# Reshaping a minibinder for limonene-1,2-epoxide hydrolase

The target was limonene-1,2-epoxide hydrolase, an actinomycete enzyme that uses water to open an epoxide ring. The binder was a 63-residue, three-helix protein.

Target sequence: MTPVPVESESANEELARRFLAAMGRLDVPALSDLLAEDATWWLAGDLPVSGFYDGKPAVIGDFLWSAAALFELGSLGFELHHLVSAADTVVAEYVGTGRGMISGTPYRNTYCTVFGCRDSKISSVREYLDTAHVGEVLYQPGNA

Starting binder: SKAAEEIRKMFKELKEFKAEHGEDDPVKVFEMLLEIIKAVQELIKKGELTPQEYYDILMENIA

Computed backbone of the complex, before any changes:
């Protein structure tokens, strides 16, 4: 039986939990404190906001900014289902719920997000979800 | 519409702040967006701004 450094993996899991909680509250100061200065974000797919964002200013001011603008204020929530961690990586499976600002219809998506952690900060995020649902609910006016 | 022009002006002010301060203060850039979202929600609720108008404005401003 070979012990794994449980404390570093537990700390990384706690970091991911705190990040998702802050995302649900749109607590941007907390999100900024949890992200490394050189943090990156990648969103899968071919949505208008899909792609790569390099550095905390772009992550917050371009990506998270653009994503938040699609939801009715206060409607966003996340329910964490599973976390798996190894070394500096945390994989989270969770459900995101809300209401599209443009469509006015309910949003419910399943996410699988890969967090890279470094120096007690999140240094990278790779986000996977149902992009068809995003397109239909968040980018379609009057789509009920 | 008049509401659409108001929201476009708010986005213009945000983009100007972001161009000057976005590297140093991305949190403030985001907070300015939250004010815009709040205004949009109220205008849509009142029927003074349509969801289509907001969509058009937002697509003009997403990077």
């Amino acid at each position: 039986m070979t012990p794994v450094p449980v404390e570093s993996e537990s700390a990384n899991e706690e970091l991911a939990r705190r990040f998702l909680a802050a995302m649900g509250r749109l607590d941007v100061p907390a999100l900024s404190d949890l992200l490394a200065e050189d943090a990156t974000w990648w969103l899968a797919g071919d949505l208008p906001v899909s792609g790569f964002y390099d550095g905390k200013p772009a992550v917050i001011g371009d990506f998270l900014w653009s994503a938040a603008a699609l939801f009715e204020l206060g409607s966003l929530g996340f329910e964490l289902h599973h976390l798996v961690s190894a070394a500096d990586t945390v994989v989270a499976e969770y459900v995101g719920t809300g209401r599209g600002m443009i469509s006015g219809t309910p949003y419910r998506n399943t996410y699988c997000t890969v967090f890279g952690c470094r120096d007690s900060k999140i240094s990278s995020v790779r986000e996977y979800l149902d992009t068809a649902h995003v397109g239909e609910v968040l980018y379609q006016p009057g789509n009920a | 519409s008049k509401a659409a022009e108001e929201i476009r002006k708010m986005f213009k002010e945000l983009k100007e702040f972001k161009a000057e301060h976005g590297e140093d203060d991305p949190v403030k850039v985001f907070e300015m967006l939250l004010e815009i979202i709040k205004a949009v929600q109220e205008l849509i609720k009142k029927g003074e701004l349509t969801p289509q108008e907001y969509y058009d404005i937002l697509m003009e401003n997403i990077a």

The site on the target centered on a helical stretch carrying Asp62, Trp65, Ala68 and Ala69. Val28 and Pro57 lay toward one end, and loops bearing Leu73, Met101, Ile102, Tyr139 and Pro141 toward the other.

All structures and binding changes here were computed, and none was confirmed by measurement. Each candidate was made from the incumbent, the best design up to that point. Substitutions always refer to the binder, and the partners they touched belong to the target.

## Leu14→Trp, Gln52→Phe and Asn61→Trp

In the starting binder, Leu14 rested on target Trp65, Gln52 lay against Pro141, and Asn61 only grazed Trp65. With all three made aromatic, the candidate was predicted to underperform the incumbent by a wide margin.

The new rings found no new partners, while binder Phe11 lost Trp65 and binder Lys18 lost its hydrogen bond to the Gly61 backbone. The added bulk may have displaced useful neighbors.

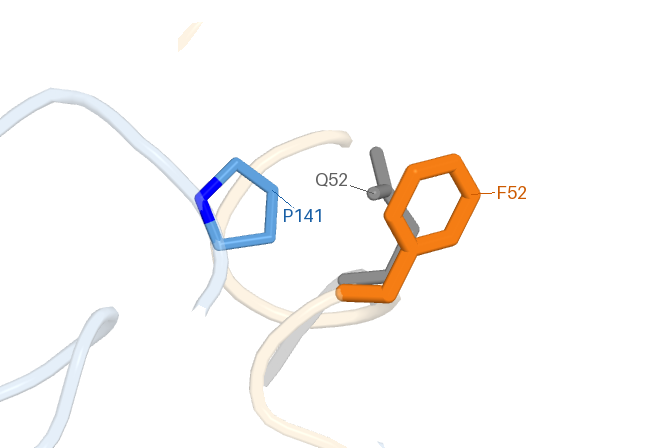
Gln52→Phe beside target Pro141, with the old side chain gray, the new one orange and the target blue. These views use one predicted model apiece and draw its polar contacts as dashes; the text follows the consensus of the predictions, so the two can differ.

## Glu23→Tyr, Leu33→Lys and Lys38→Ile

Binder Glu23 touched Pro57, Leu33 covered Trp65 and Ala69, and Lys38 leaned on Leu73. The thing to know about this set is that it greatly weakened the predicted interaction.

No reliable bound arrangement emerged, leaving no contacts to interpret. Burying a lysine's charge at position 33 was one possible cause.

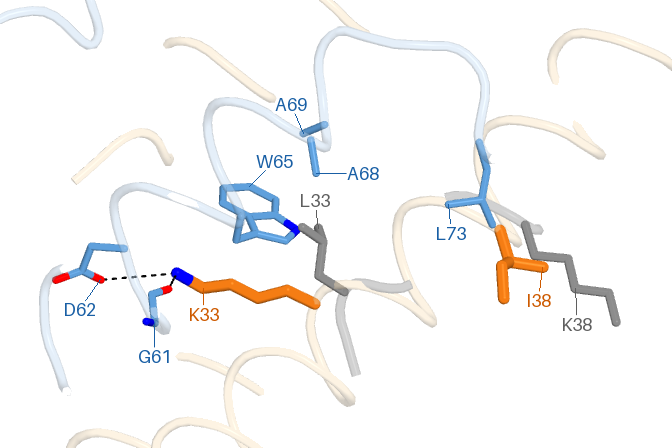
Leu33→Lys and Lys38→Ile, with target Trp65, Ala69 and Leu73.

## Lys38→Glu and Ala63→Pro

Binder Lys38 lay against Leu73, and the terminal Ala63 hardly reached Pro48. According to the structural model, these substitutions increased binding, and the candidate became the incumbent.

Glu38 kept the Leu73 contact despite its reversed charge, and Pro63 settled against Asp62 and Trp65. Binder Ile37 also gained Ala68, and binder Ile44 gained Met101. Proline's rigid ring may have steadied the tail against the target, though neither substitution was tested alone.

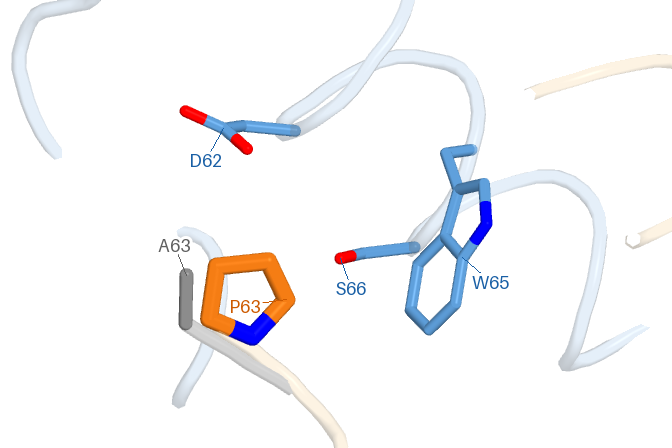
Ala63→Pro, with target Asp62, Trp65 and Ser66.

## Leu14→Met, Ile37→Val and Ile62→Arg

Binder Leu14 and Ile62 both touched Trp65, while Ile37 spanned Ala68, Ala69 and Leu73. Basically, these substitutions left predicted binding about where it was, and the incumbent stayed.

Met14 still met Trp65, the shorter Val37 gave up Ala68, and Arg62 merely brushed Pro48. The conservative swaps at 14 and 37 probably preserved enough nonpolar packing.

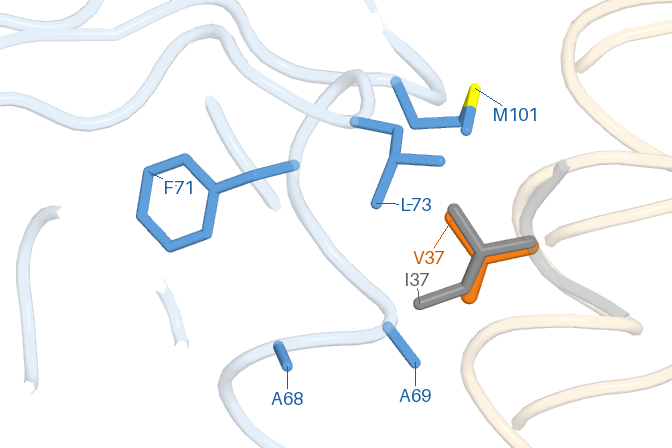
Ile37→Val, with target Ala68, Ala69 and Leu73.

## Lys18→Tyr, Phe30→Tyr and Tyr55→Trp

Binder Lys18 formed a salt bridge with Asp62 and a hydrogen bond to the Gly61 backbone. Phe30 sat among target Val28, Ile60, Leu64, Trp65 and Ala68, and Tyr55 covered Ile102, Tyr139 and Pro141. Against the incumbent, this set's computed standing was far lower.

Tyr30 and Trp55 kept the same partners. Tyr18 hydrogen-bonded to Asp62 but could not replace the charge pairing. That loss, or a hydroxyl pushed into a greasy patch at position 30, could explain the drop.

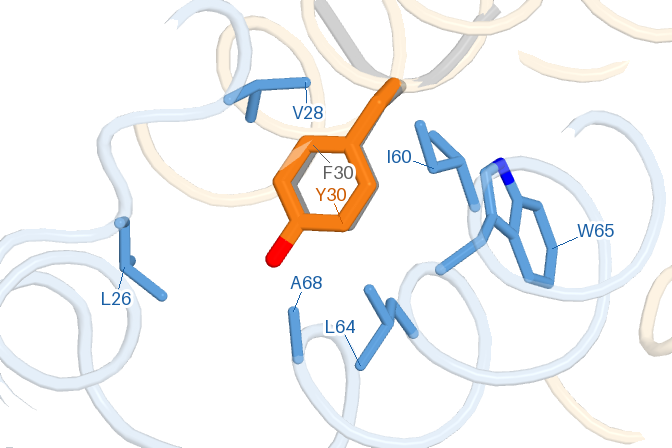
Phe30→Tyr, with target Val28, Ile60, Leu64 and Trp65.

## Leu14→Tyr and Glu38→Asp

Binder Leu14 contacted Trp65, and Glu38 contacted Leu73. The main point about this pair is that it weakened the modelled interaction.

Both contacts survived, and Tyr14 added a hydrogen bond to Trp65. However, binder Leu33 and Leu58 left Ala69, and Val40 left Met101. Making room for the ring may have cost more than the bond returned.

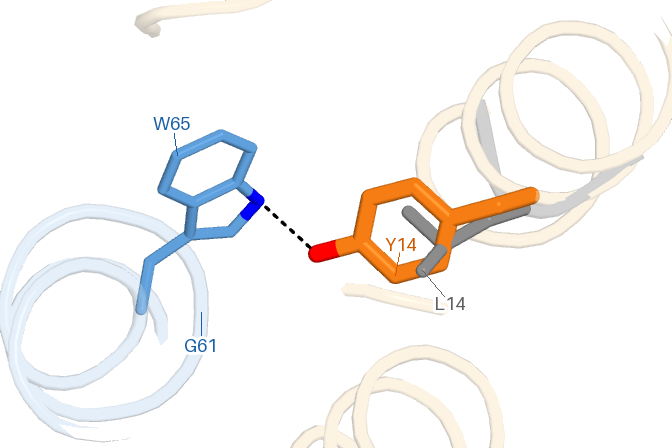
Leu14→Tyr, with target Gly61 and Trp65.

## Val27→Leu and Ile37→Tyr

Binder Val27 sat on Val28 and Pro29, and Ile37 on Ala68, Ala69 and Leu73. In the structural model, enlarging both decreased binding sharply.

Leu27 reached Ser32, and Tyr37 hydrogen-bonded to the backbones of Ala68 and Phe71. Elsewhere, binder Lys18 lost its bond to Gly61, and Leu33 lost Ala69. Richer local contacts may have come at the expense of the overall fit.

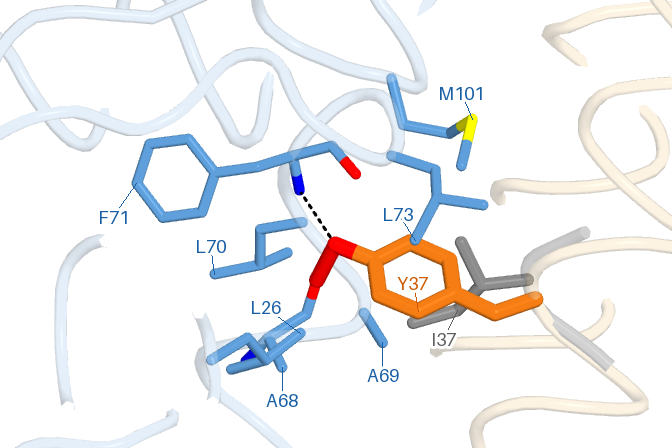
Ile37→Tyr, with target Ala68, Phe71, Leu73 and Met101.

## Phe11→Ser, Leu34→Ala and Pro51→Tyr

Binder Phe11 pressed against Trp65, Leu34 skimmed Leu26 and Leu73, and Pro51 met Ile102. Put simply, this trio pushed predicted binding steeply downward.

The binder could not be placed with confidence. Trimming two hydrophobic side chains and replacing a proline near a helix's start might have unsettled its fold, but no contacts were available to support that.

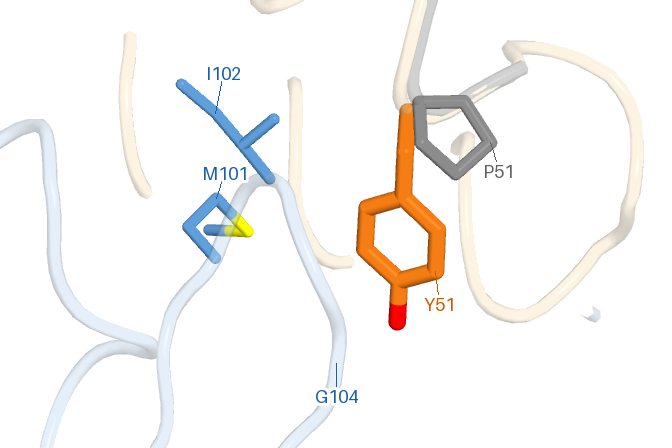
Pro51→Tyr, with target Met101, Ile102 and Gly104.

## Glu23→Ser and Leu58→Glu

Binder Glu23 lay against Pro57, and Leu58 against Ala69. This pair was predicted to fall far short of the incumbent.

Ser23 scarcely reached Pro57, and Glu58 contacted Ile102 instead of Ala69. A carboxylate is costly to strip of water, so it was probably a poor substitute for leucine on this nonpolar surface.

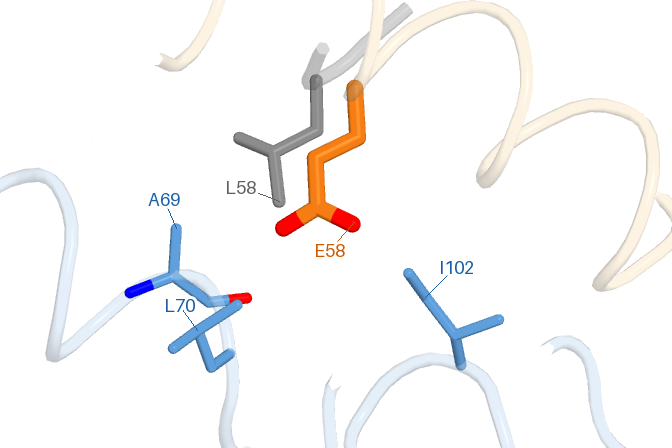
Leu58→Glu, with target Ala69, Leu70 and Ile102.

## Leu33→Ser and Ile44→Val

Binder Leu33 touched Trp65 and Ala69, and Ile44 touched Met101. The thing to know about shrinking both is that it left the predicted interaction roughly unchanged, so the incumbent remained.

Ser33 kept Trp65, and Val44 kept Met101. Some packing disappeared, but binder Ile37 reached Trp65 and Gln41 hydrogen-bonded to the Phe71 backbone, perhaps compensating.

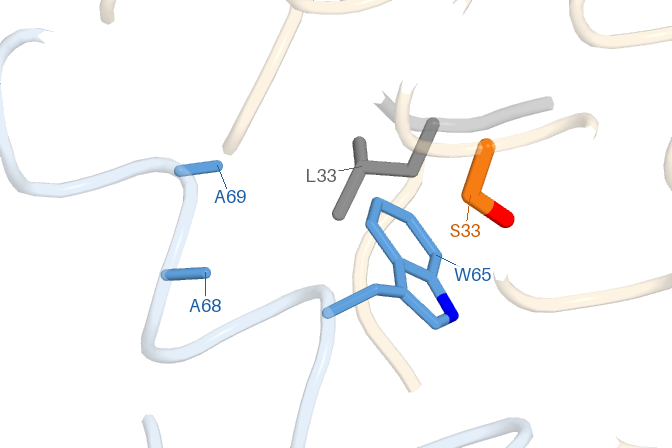
Leu33→Ser, with target Trp65, Ala68 and Ala69.

## Phe30→Leu and Ile44→Lys

Binder Phe30 occupied the patch formed by Val28, Ile60, Leu64, Trp65 and Ala68, while Ile44 rested on Met101. According to the model, the pair increased binding, and both substitutions were carried forward.

Leu30 retained all those partners except Ala68. Lys44 hydrogen-bonded to the backbones of Met101 and Ile102, a natural role for an amine on a long, flexible arm. Those bonds, an easier fit at position 30, or both may have helped.

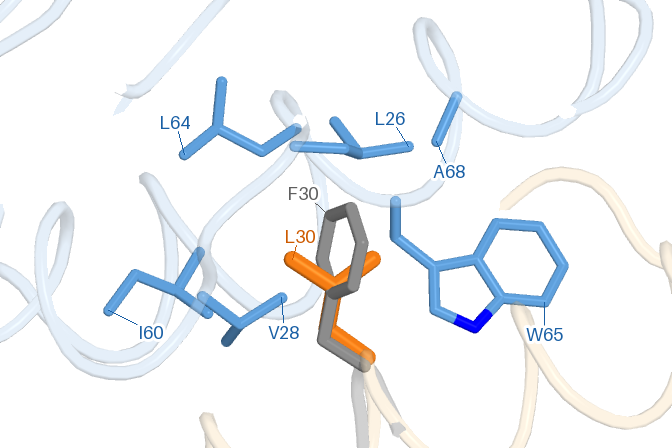
Phe30→Leu, with target Val28, Ile60, Leu64 and Trp65.

## Val29→His and Tyr55→Lys

Binder Val29 only brushed Gly61 and Trp65, whereas Tyr55 lay across Ile102, Tyr139 and Pro141. Basically, these substitutions drove computed binding far down.

His29 hydrogen-bonded to Trp65, but Lys55 abandoned the tyrosine's partners for Ala144. Binder Phe11, Lys18 and Glu23 also lost contacts. Removing the broad ring may have let the whole binder shift.

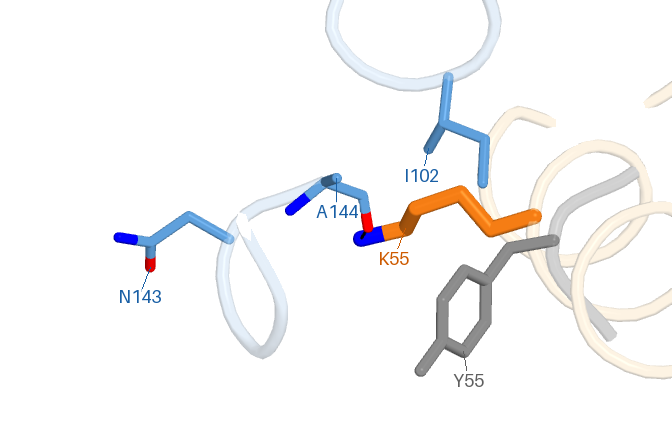
Tyr55→Lys near target Ile102, Asn143 and Ala144, with the old binder laid onto the new pose.

## Ile37→Leu and Tyr55→Lys

Binder Ile37 now touched Ala69, Leu73 and Met101, and Tyr55 still covered Ile102, Tyr139 and Pro141. In the predictions, this candidate greatly underperformed the incumbent.

Leu37 kept the same partners. Lys55 hydrogen-bonded to the Pro141 and Ala144 backbones but lost Ile102 and Tyr139. Two large drops sharing Tyr55→Lys suggested that the ring mattered, although neither isolated it.

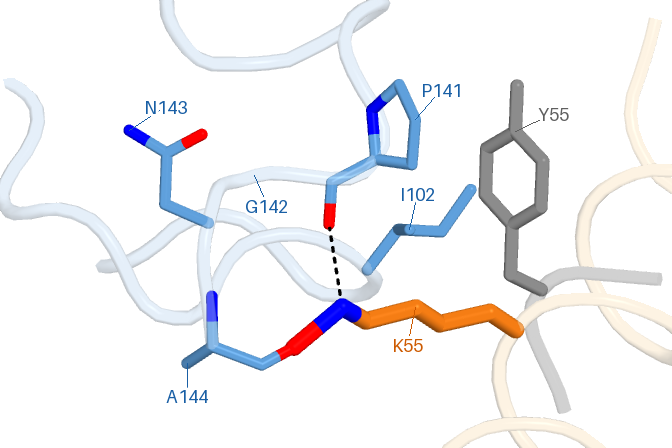
Tyr55→Lys near target Ile102, Pro141 and Ala144, with the old binder superimposed on the new pose.

## Leu30→Trp, Leu34→Tyr and Gln41→Trp

Binder Leu30 nestled among Val28, Ile60, Leu64 and Trp65, and Leu34 touched Leu26. Gln41 lay against Leu73 and Met101, hydrogen-bonding to the Leu73 backbone. The key point about these substitutions is that they severely weakened the expected interaction.

Trp30 gained Leu26 and Ala68 but lost Ile60, Tyr34 moved to Leu73, and Trp41 lacked the backbone bond. Three large rings on one helix face probably crowded the interface.

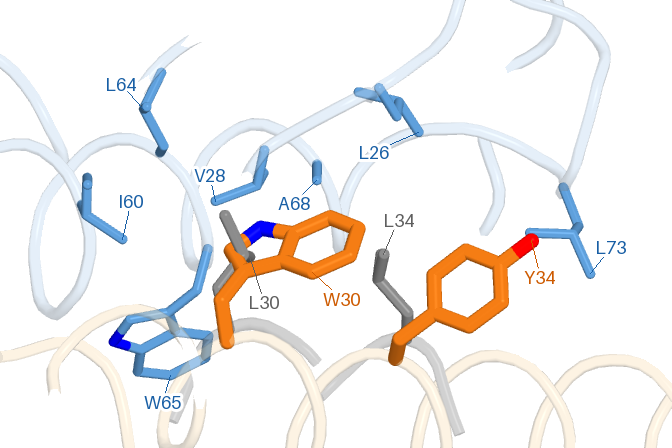
Leu30→Trp and Leu34→Tyr, with target Leu26, Val28, Trp65 and Leu73.

## Leu14→Asn, Lys45→Glu and Ile62→Leu

Binder Leu14 rested on Trp65, Lys45 had no steady partner, and Ile62 grazed Pro48, Trp65 and Tyr139. According to the structural model, this set increased binding, making it the new incumbent.

Asn14 traded packing for a hydrogen bond to Trp65, and binder Leu58 gained contact with that ring. Glu45 had no steady partner either, and Leu62 stayed peripheral. A compact amide may have supplied the bond without the earlier tyrosine's bulk, though the credit could not be separated.

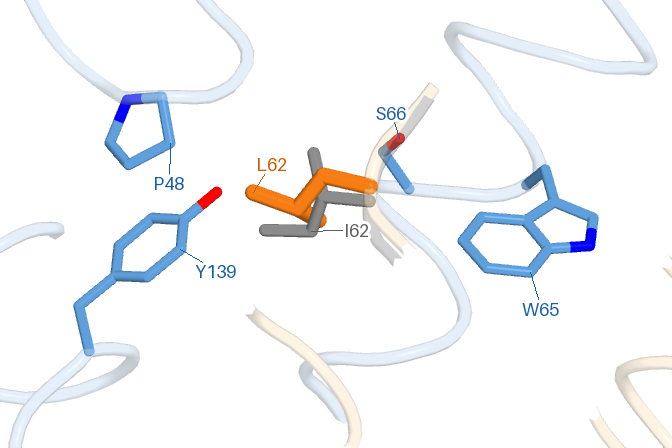
Ile62→Leu, with target Pro48, Trp65, Ser66 and Tyr139.

## Asn14→Leu, Val27→Glu and Lys44→Ile

Binder Asn14 bonded to Trp65, Val27 touched Val28, and Lys44 bonded to the Met101 and Ile102 backbones. In short, these substitutions pushed predicted binding downward.

Glu27 gained a hydrogen bond to Ser32, but the two reversions erased the bonds from positions 14 and 44. That fitted the idea that those bonds were useful, although a charge beside target Val28 and Ile60 could also have hurt.

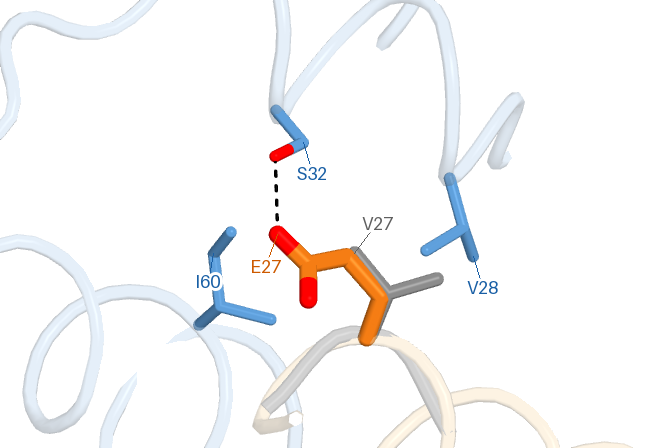
Val27→Glu, with target Val28, Ser32 and Ile60.

## Pro26→Met and Leu34→Val

Binder Pro26 sat against Pro57 and Ile60, while Leu34 lightly touched Leu26, Val28, Ala68 and Leu73. The pair's predicted standing was far below the incumbent's.

Met26 kept the same partners and Val34 met Leu73, so the contacts did not explain the drop. Proline may have helped shape the start of the binder's second helix.

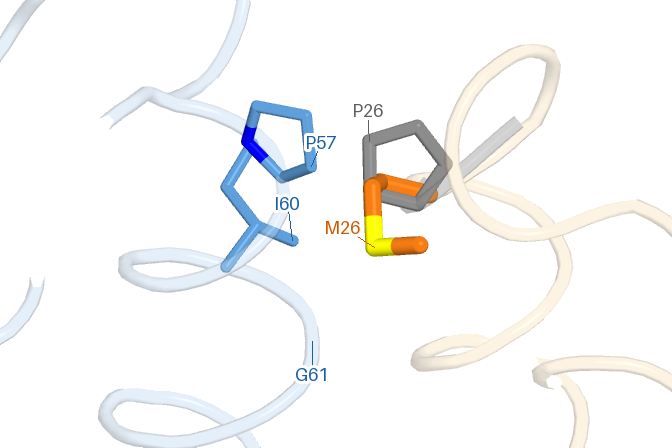
Pro26→Met, with target Pro57, Ile60 and Gly61.

## The final design

The best design came from the Leu14→Asn, Lys45→Glu and Ile62→Leu candidate, which inherited Phe30→Leu, Lys38→Glu, Ile44→Lys and Ala63→Pro. It was predicted to bind far better than the starting binder, with a confidently modelled interface.

Final binder: SKAAEEIRKMFKENKEFKAEHGEDDPVKVLEMLLEIIEAVQELKEKGELTPQEYYDILMENLP

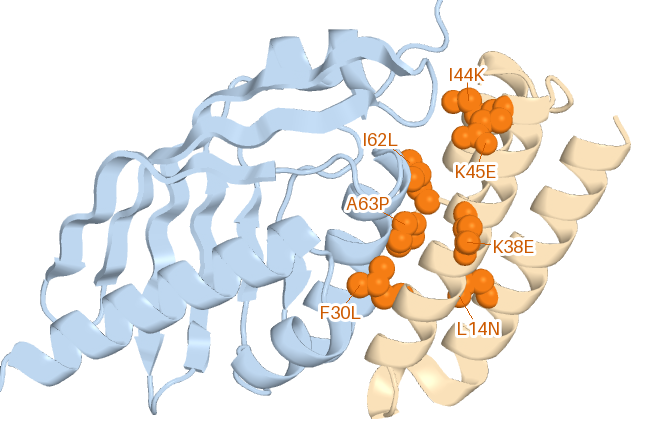
The final complex, with the target pale blue, the binder pale orange and side chains that differ from the start as orange spheres.

## What this target wants from a binder

The predictions favored surrounding target Trp65 and its neighbors with nonpolar side chains, here binder Phe11, Leu30, Leu33, Ile37, Leu58 and Pro63. Moderate size suited positions 30 and 37, and smaller residues were tolerated at 33 and 37. At the ends of the site, they favored keeping binder Pro26 against target Pro57 and Ile60, and binder Tyr55 across target Ile102, Tyr139 and Pro141.

The favored polar groups had specific partners: binder Asn14 with Trp65, Lys18 with Asp62, and Gln41, Lys44 and Tyr54 with the target's backbone.

Because substitutions came in groups, the cautions are inferences. The predictions disfavored sets that put bulkier aromatics at binder positions 14, 30, 37 or 41, placed charges at 33, 55 or 58, or removed the prolines at 26 or 51. They also gave little reason to chase a new hydrogen bond when it disturbed packing across the rest of the interface.